# Interface mutations in a minibinder against D-alanyl-D-alanine dipeptidase

The binder covered a surface of bacterial D-alanyl-D-alanine dipeptidase formed by helices and neighboring loops, where a patch of small and aliphatic side chains was bordered by charged residues. The starting design was a helical minibinder of 70 residues.

Target sequence: MTKAWGAVAFAMVLSACAPERAPTPEPTPATETQTPDFVDVRALAPDIVVEIRYAGADNFVGRPIAGYEAAVCLLSRDAATALAAVHERLRASGRAIKVYDCYRPARAVADFAVWARDLDDQRTKAEYYPNVDKAQLFELGYIAERSGHSRGSTVDVTLVDWATGAEIDMGTSYDLFDPRSWPSDESVGAAARENRRVLAAAMRTYGFTPLQEEWWHFTLENEPYPQTFFDVPVR

Starting binder sequence: MKIKSSKDLTDKQWEIFVKYFRELQEAYYKKYGEPLPPKDFKEFIEYRDVILENPDDKKKYEKILEEFLQ

Modelled complex:
């Protein structure tokens, strides 16, 4: 059993969870009475490719996740506008956005935590965490009790060919829990590194900030709901 | 004018924005040869002054903007 990557992942995951970042305001708990202005991104970008992995079984849990009642990308109006702009801007280079996740209800994040604590369920290890002991997913930061996706302005995206919708090589699959998923990882091929740079540059142009540990993950800088973790279902 | 974020938009203003988001950026692309979609609601309003030089387009988008700003 190889554990070498676990030590490296642990060090790099600590950087992602590092206390050296500016203090995060205390989050406001989600309430049942707060209704966000979430919209389907396809209202602005009808041809955006949407594959909401957590609405089906093709994900690291291996089943539909609590809170996903439809396979739609819901976002704050500001985030939906920005993502639609990224998608349209990429047309000039023959590229487009494919979406894997958007707003994620807090109950879905809780469902991930339940899965992570079930150490007997190793069915998806070979595909999603081949080099990580499942018992360490929380400690290494791959699974968390809260997600920025629940604020409604975070997306998980990849590049596709504009004309065909075919996925472009990003070096790893979506949701690979591995240091190779870092945007800056140099062990992936040169084409994949360039494709990661192309994605990140387009996203940043329209106000999205990348995550250091996940090439697919981006959050809008000026979130309309920066302190609220919503729990309305995706429908 | 007074729109600073999505929280400042009425549902009617949002519907108008959504309806014409692509049409306005296609007009920009046709005129300038590159897609430069408006990145937010403020730019959507400002594009009238930058890209609506054709009299027929100008009349169309002025009416849309009047509805948006009410």
């Amino acid at each position: 059993m190889t554990k070498a990557w676990g030590a490296v992942a642990f060090a790099m995951v600590l950087s992602a969870c590092a206390p050296e970042r500016a203090p995060t305001p205390e989050p406001t708990p989600a309430t049942e009475t707060q209704t966000p202005d979430f919209v389907d991104v396809r209202a602005l970008a009808p041809d955006i490719v949407v594959e909401i992995r957590y609405a089906g079984a093709d994900n690291f849990v291996g089943r539909p996740i609590a809170g996903y009642e439809a396979a739609v990308c819901l976002l704050s109006r500001d985030a939906a506008t920005a993502l639609a702009a990224v998608h349209e801007r990429l047309r000039a280079s023959g590229r487009a956005i494919k979406v894997y996740d958007c707003y994620r209800p807090a109950r879905a994040v809780a469902d991930f935590a339940v899965w992570a604590r079930d150490l007997d369920d190793q069915r998806t290890k070979a595909e999603y965490y081949p080099n990580v002991d499942k018992a360490q997913l929380f400690e290494l930061g791959y699974i968390a009790e809260r997600s920025g996706h629940s604020r409604g302005s975070t997306v998980d995206v990849t590049l596709v060919d504009w004309a065909t919708g075919a996925e472009i090589d990003m070096g790893t699959s979506y949701d690979l829990f591995d240091p190779r998923s870092w945007p800056s990882d140099e062990s992936v091929g040169a084409a994949a590194r360039e494709n990661r740079r192309v994605l990140a540059a387009a996203m940043r142009t329209y106000g999205f900030t990348p995550l250091q540990e996940e090439w697919w993950h981006f959050t809008l800088e000026n979130e309309p709901y920066p302190q609220t973790f919503f729990d309305v279902p995706v429908r | 004018m007074k729109i600073k974020s999505s929280k400042d938009l009425t549902d009617k203003q949002w519907e108008i924005f959504v309806k014409y988001f692509r049409e306005l950026q296609e007009a920009y692309y046709k005129k300038y040869g590159e897609p430069l979609p408006p990145k937010d609601f403020k730019e959507f309003i400002e594009y009238r002054d930058v890209i609506l030089e054709n009299p027929d387009d100008k009349k169309k988008y002025e009416k849309i903007l009047e509805e948006f700003l009410q």

All structures and effects on binding were computed, and none was measured experimentally. Each trial introduced mutations into the best binder so far, termed the baseline, and was compared with it. Residues belong to the binder unless identified as the target's.

## Trial 1: E34→L, F41→L

The predicted effect of E34→L with F41→L was strongly negative. Loop residue E34 had formed a salt bridge with target R89, which leucine cannot do, whereas F41 in helix 2 had no stable contact. The variant could not be placed reliably on the target, leaving the cause uncertain.

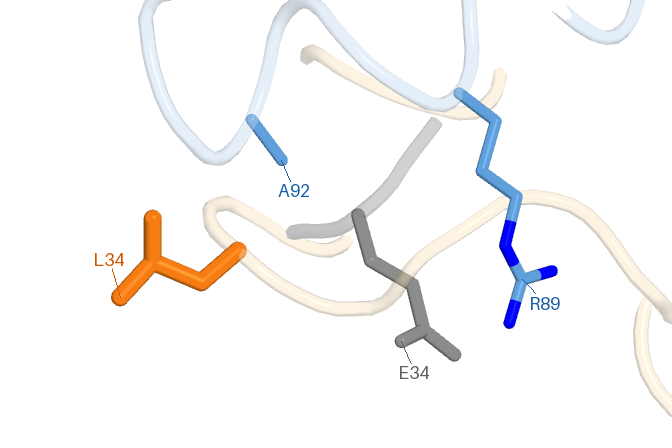
E34→L near target R89 and A92, with the old side chain in gray, the new one in orange and target residues in blue. Here and below, any dashes link polar atoms that lie close in one sampled model; the text follows the consensus of the predictions, so the two can differ.

## Trial 2: W14→Q, R22→Y, F41→A

Together, W14→Q, R22→Y and F41→A were expected to hurt greatly. In helix 1, W14 had rested against target V39, L44 and R77, while R22 had paired with target D47 and E88. No dependable binding mode emerged, plausibly because nonpolar bulk and a complementary charge were both removed.

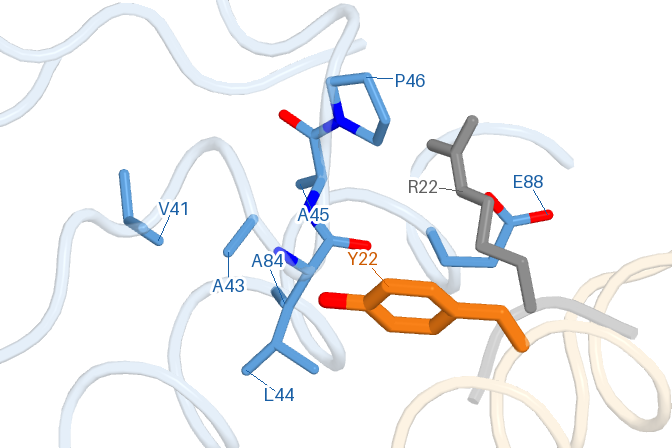
R22→Y, overlaid on the earlier pose, near target L44, P46 and E88.

## Trial 3: S6→T, K39→W

S6→T with K39→W was predicted to be neutral, and the baseline was retained. Threonine preserved the loop's hydroxyl group and its hydrogen bonding to target D78. In helix 2, W39 only grazed target T81, whereas lysine had lain against target Y206, suggesting that this contact was dispensable.

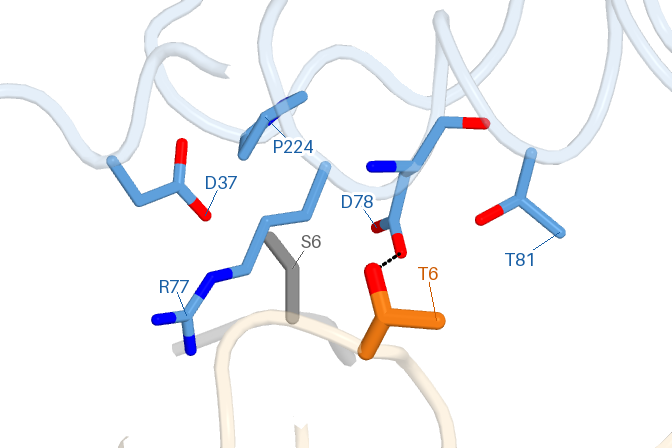
S6→T beside target R77, D78 and T81.

## Trial 4: Y20→V, E26→D

Y20→V and E26→D had a strongly positive predicted effect, and both entered the baseline. In helix 1, E26 had formed a salt bridge with target R91 but also sat near the like-charged target E88. The shorter aspartate engaged neither, and Y29 gained packing against target R91. Relief of repulsion may have contributed, although Y20→V, at a site with no lasting target contact before or after, was not tested separately.

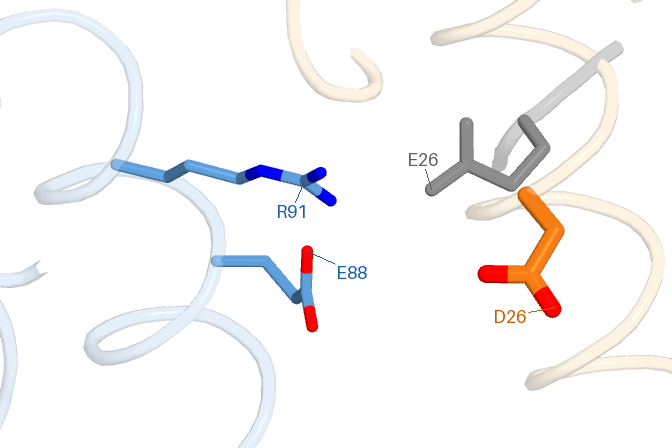
E26→D near target E88 and R91.

## Trial 5: Y29→R, P35→G

Combining Y29→R and P35→G was expected to hurt substantially. R29, in helix 1, gained a salt bridge with target E88 but lay against the positively charged target R91. In the following loop, glycine lost proline's packing against target R89 and A92. Distant backbone hydrogen bonds from S6 and L9 to target R77 also disappeared, suggesting that the binder had shifted.

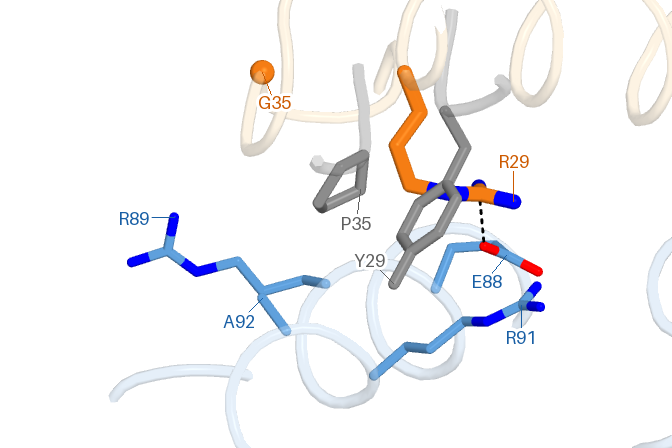
Y29→R and P35→G with target E88, R89, R91 and A92.

## Trial 6: Y29→G, F41→Y

For Y29→G with F41→Y, the prediction was strongly negative. Glycine gave up the contact with target R91 and may have destabilized helix 1. F41, which in this baseline lay against target T81, A85 and Y206, traded part of that packing for hydrogen bonds to target R77, D78 and T81. The added polar contacts apparently did not offset the losses.

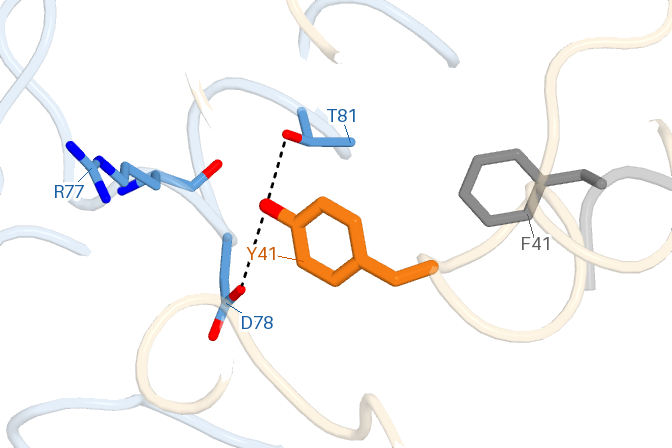
F41→Y near target R77, D78 and T81, with the old binder overlaid on the new pose.

## Trial 7: S6→L, L36→P, Y47→H

A large negative effect was predicted for S6→L, L36→P and Y47→H. L6 kept the backbone hydrogen bonds but lacked serine's side-chain bond to target D78. P36 gained a backbone bond to target Y206, yet P35, P38 and F41 each lost some packing, perhaps because proline reshaped the loop. Position 47 stayed off the interface.

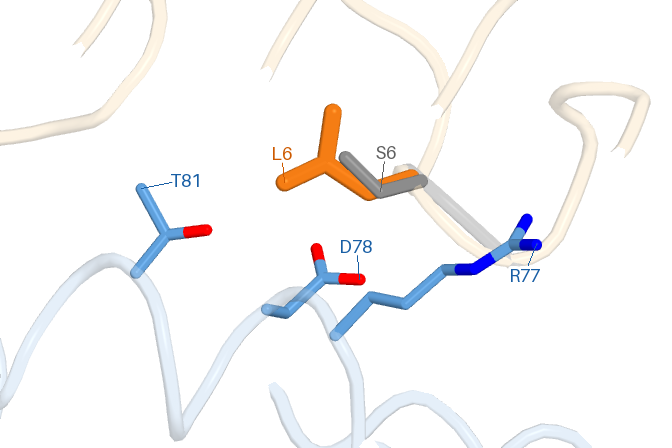
S6→L beside target R77, D78 and T81.

## Trial 8: S6→D, R22→E, L36→M

S6→D, R22→E and L36→M were expected to hurt severely, and no reliable complex was obtained. S6 had hydrogen-bonded to target D78, R22 had covered target L44 and P46, and L36 had made only marginal contact. The new carboxylates may have been repelled by target acids such as D78 and E88.

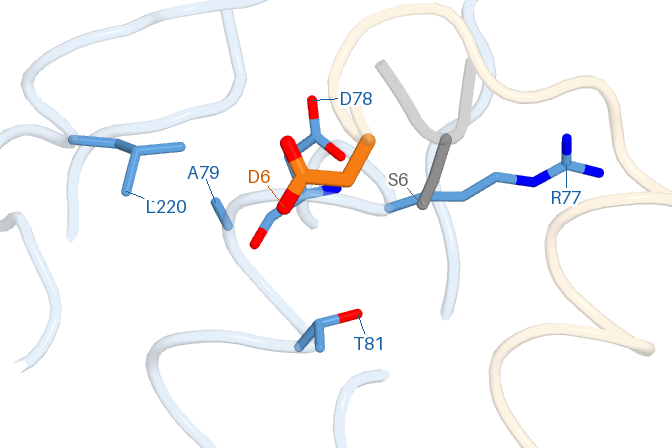
S6→D, overlaid on the earlier pose, near target R77, D78 and T81.

## Trial 9: W14→Y, R48→Q

The computed effect of W14→Y with R48→Q was strongly negative. The smaller ring still reached target V39 and R77 but no longer target L44. In helix 2, neutral glutamine lost arginine's salt bridge with target D78. Either loss could have mattered.

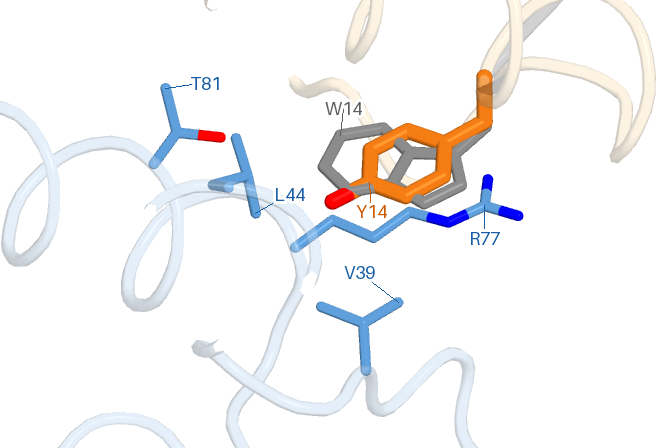
W14→Y among target V39, L44, R77 and T81.

## Trial 10: K7→N, D11→Y, F21→N

Introducing K7→N, D11→Y and F21→N was expected to hurt greatly. K7 had leaned on target P224 and Y225, D11 had paired with target R77, and F21 had covered target L44, T81 and A84. The variant's placement was unresolved, but asparagine at position 21 seemed a poor match for that largely nonpolar patch.

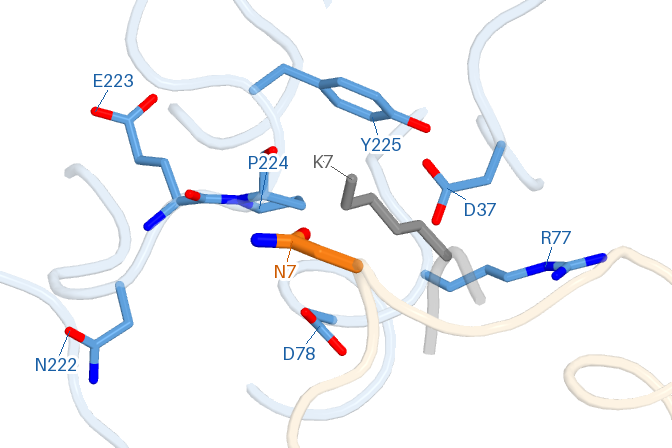
K7→N, overlaid on the earlier pose, near target P224 and Y225.

## Trial 11: F17→S, P35→G, L36→V

F17→S, P35→G and L36→V gave a strongly negative prediction. F17 had contacted target T81, and P35 target R89 and A92, while L36 was peripheral. Shrinking all three probably reduced packing, although no trustworthy pose was available to show this.

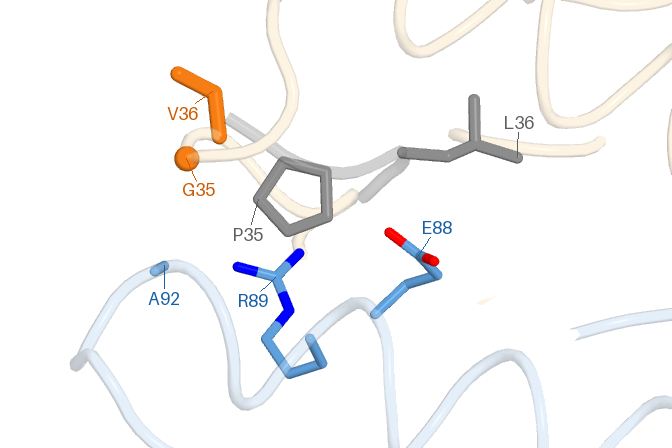
P35→G and L36→V, overlaid on the earlier pose, near target E88, R89 and A92.

## Trial 12: Y29→R, F44→M

Pairing Y29→R with F44→M was expected to hurt substantially. Arginine lost tyrosine's packing against target R91 and only brushed target E88. Position 44 made no persistent contact, but nearby P38 and F41 lost contacts with target T205 and A85, respectively, consistent with movement of helix 2.

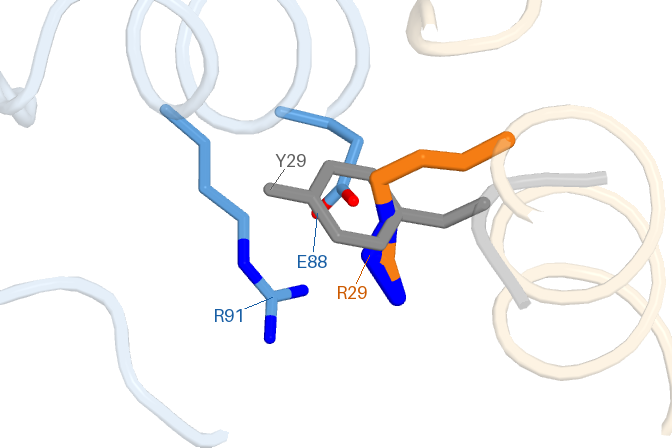
Y29→R near target E88 and R91.

## Trial 13: S6→L, Y29→R, Y61→F

The predicted effect of S6→L, Y29→R and Y61→F was negative. Target D78 lost both its hydrogen bond from the serine side chain and its salt bridge with R48. A new bridge from R29 to target E88, close to the like-charged target R91, apparently did not compensate. Position 61, in helix 3, remained outside the interface.

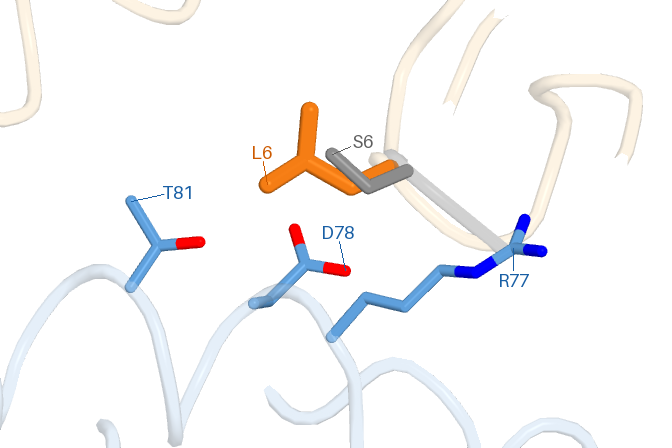
S6→L with target R77, D78 and T81.

## Trial 14: Y29→K, P37→S, D49→E

With Y29→K, P37→S and D49→E, the modelled effect was strongly negative. Lysine did not replace tyrosine's contact with target R91. Loop position 37 remained marginal and position 49 unengaged, but P38 lost its packing against target T205 and Y206, which may have added to the cost.

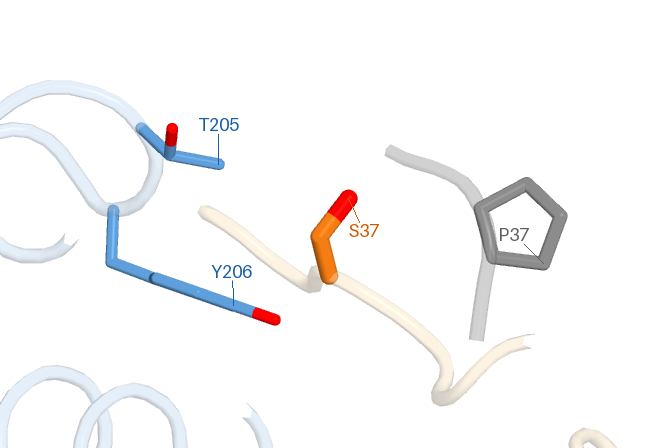
P37→S near target T205 and Y206, with the old binder overlaid on the new pose.

## Trial 15: W14→F, Y29→R, P35→G

W14→F, Y29→R and P35→G were expected to hurt severely, and the variant had no well-defined position on the target. All three original residues had supplied packing. Phenylalanine, like tyrosine earlier, may have been too small to span target V39, L44 and R77.

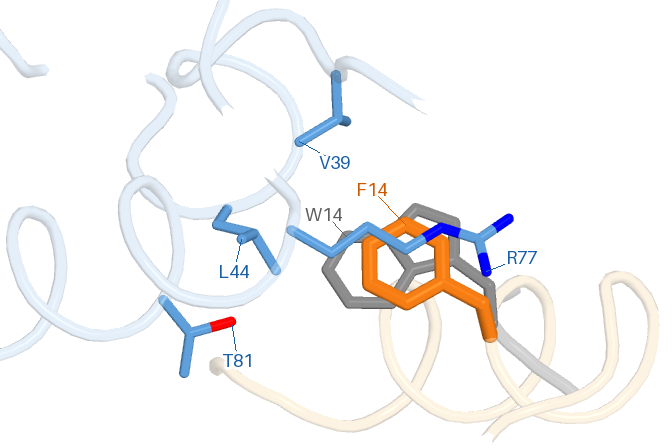
W14→F, overlaid on the earlier pose, near target V39, L44 and R77.

## Trial 16: Y29→R, P35→G, P37→S

The combination of Y29→R, P35→G and P37→S was expected to help and became the baseline. R29 kept the packing against target R91, despite their like charges, and formed a salt bridge with target E88. G35 exchanged proline's packing for a backbone-to-backbone hydrogen bond with target E88, while E34 took over the contacts with target R89 and A92, adding a salt bridge to the former.

Only P37→S distinguished this variant from trial 5, so it was decisive in this context. Because serine itself scarcely touched the target, it probably acted indirectly, with removal of both prolines letting the loop settle differently.

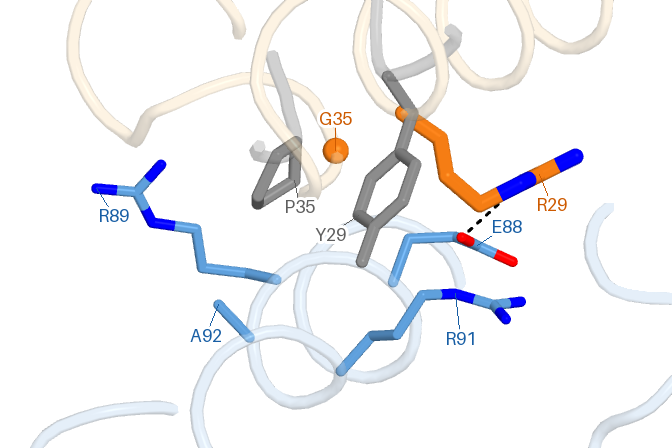
Y29→R and P35→G with target E88, R89, R91 and A92.

## Trial 17: S6→L, S37→P

A strongly negative effect was predicted for S6→L with S37→P. Leucine again removed the side-chain hydrogen bond to target D78. The restored proline lay against target A85 and E88, but E34 lost its hold on target R89 and A92, consistent with position 37 influencing the loop's shape.

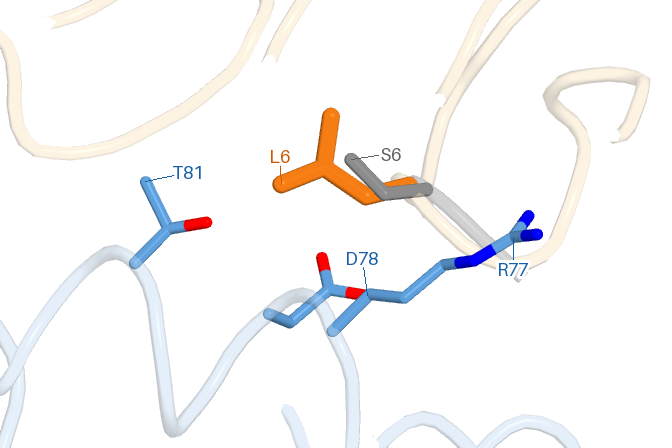
S6→L near target R77, D78 and T81.

## Final design

The trial 16 variant was the best overall, carrying Y20→V, E26→D, Y29→R, P35→G and P37→S. Their combined predicted effect relative to the start was strongly positive, and the interface was modelled with confidence.

Final binder sequence: MKIKSSKDLTDKQWEIFVKVFRELQDAYRKKYGEGLSPKDFKEFIEYRDVILENPDDKKKYEKILEEFLQ

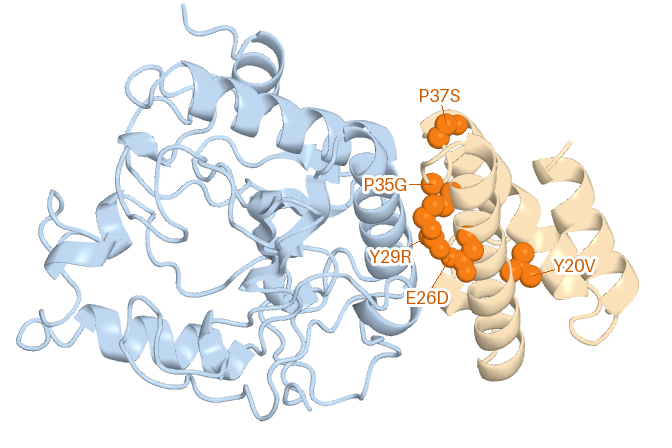
The final complex, with the target in pale blue, the binder in pale orange and side chains that differ from the start as orange spheres.

## What the predictions favored

The predictions favored large nonpolar side chains over the central patch: W14 on target V39 and L44, and F17, F21 and F41 around target T81 and A85. At one edge, target R77 and D78 were matched by acidic D11, basic R48 and a small hydroxyl residue, serine or threonine, at position 6. At the other, target E88 and R89 were best served by R29 and E34, together with a short D26 and a loop containing both G35 and S37.

Disfavored designs included those with leucine or aspartate at position 6, smaller residues at 14, polar residues at 17 or 21, or R29 with proline at 37. Because mutations were made in groups, these preferences were inferred from combinations, and a new salt bridge or hydrogen bond did not ensure a predicted gain.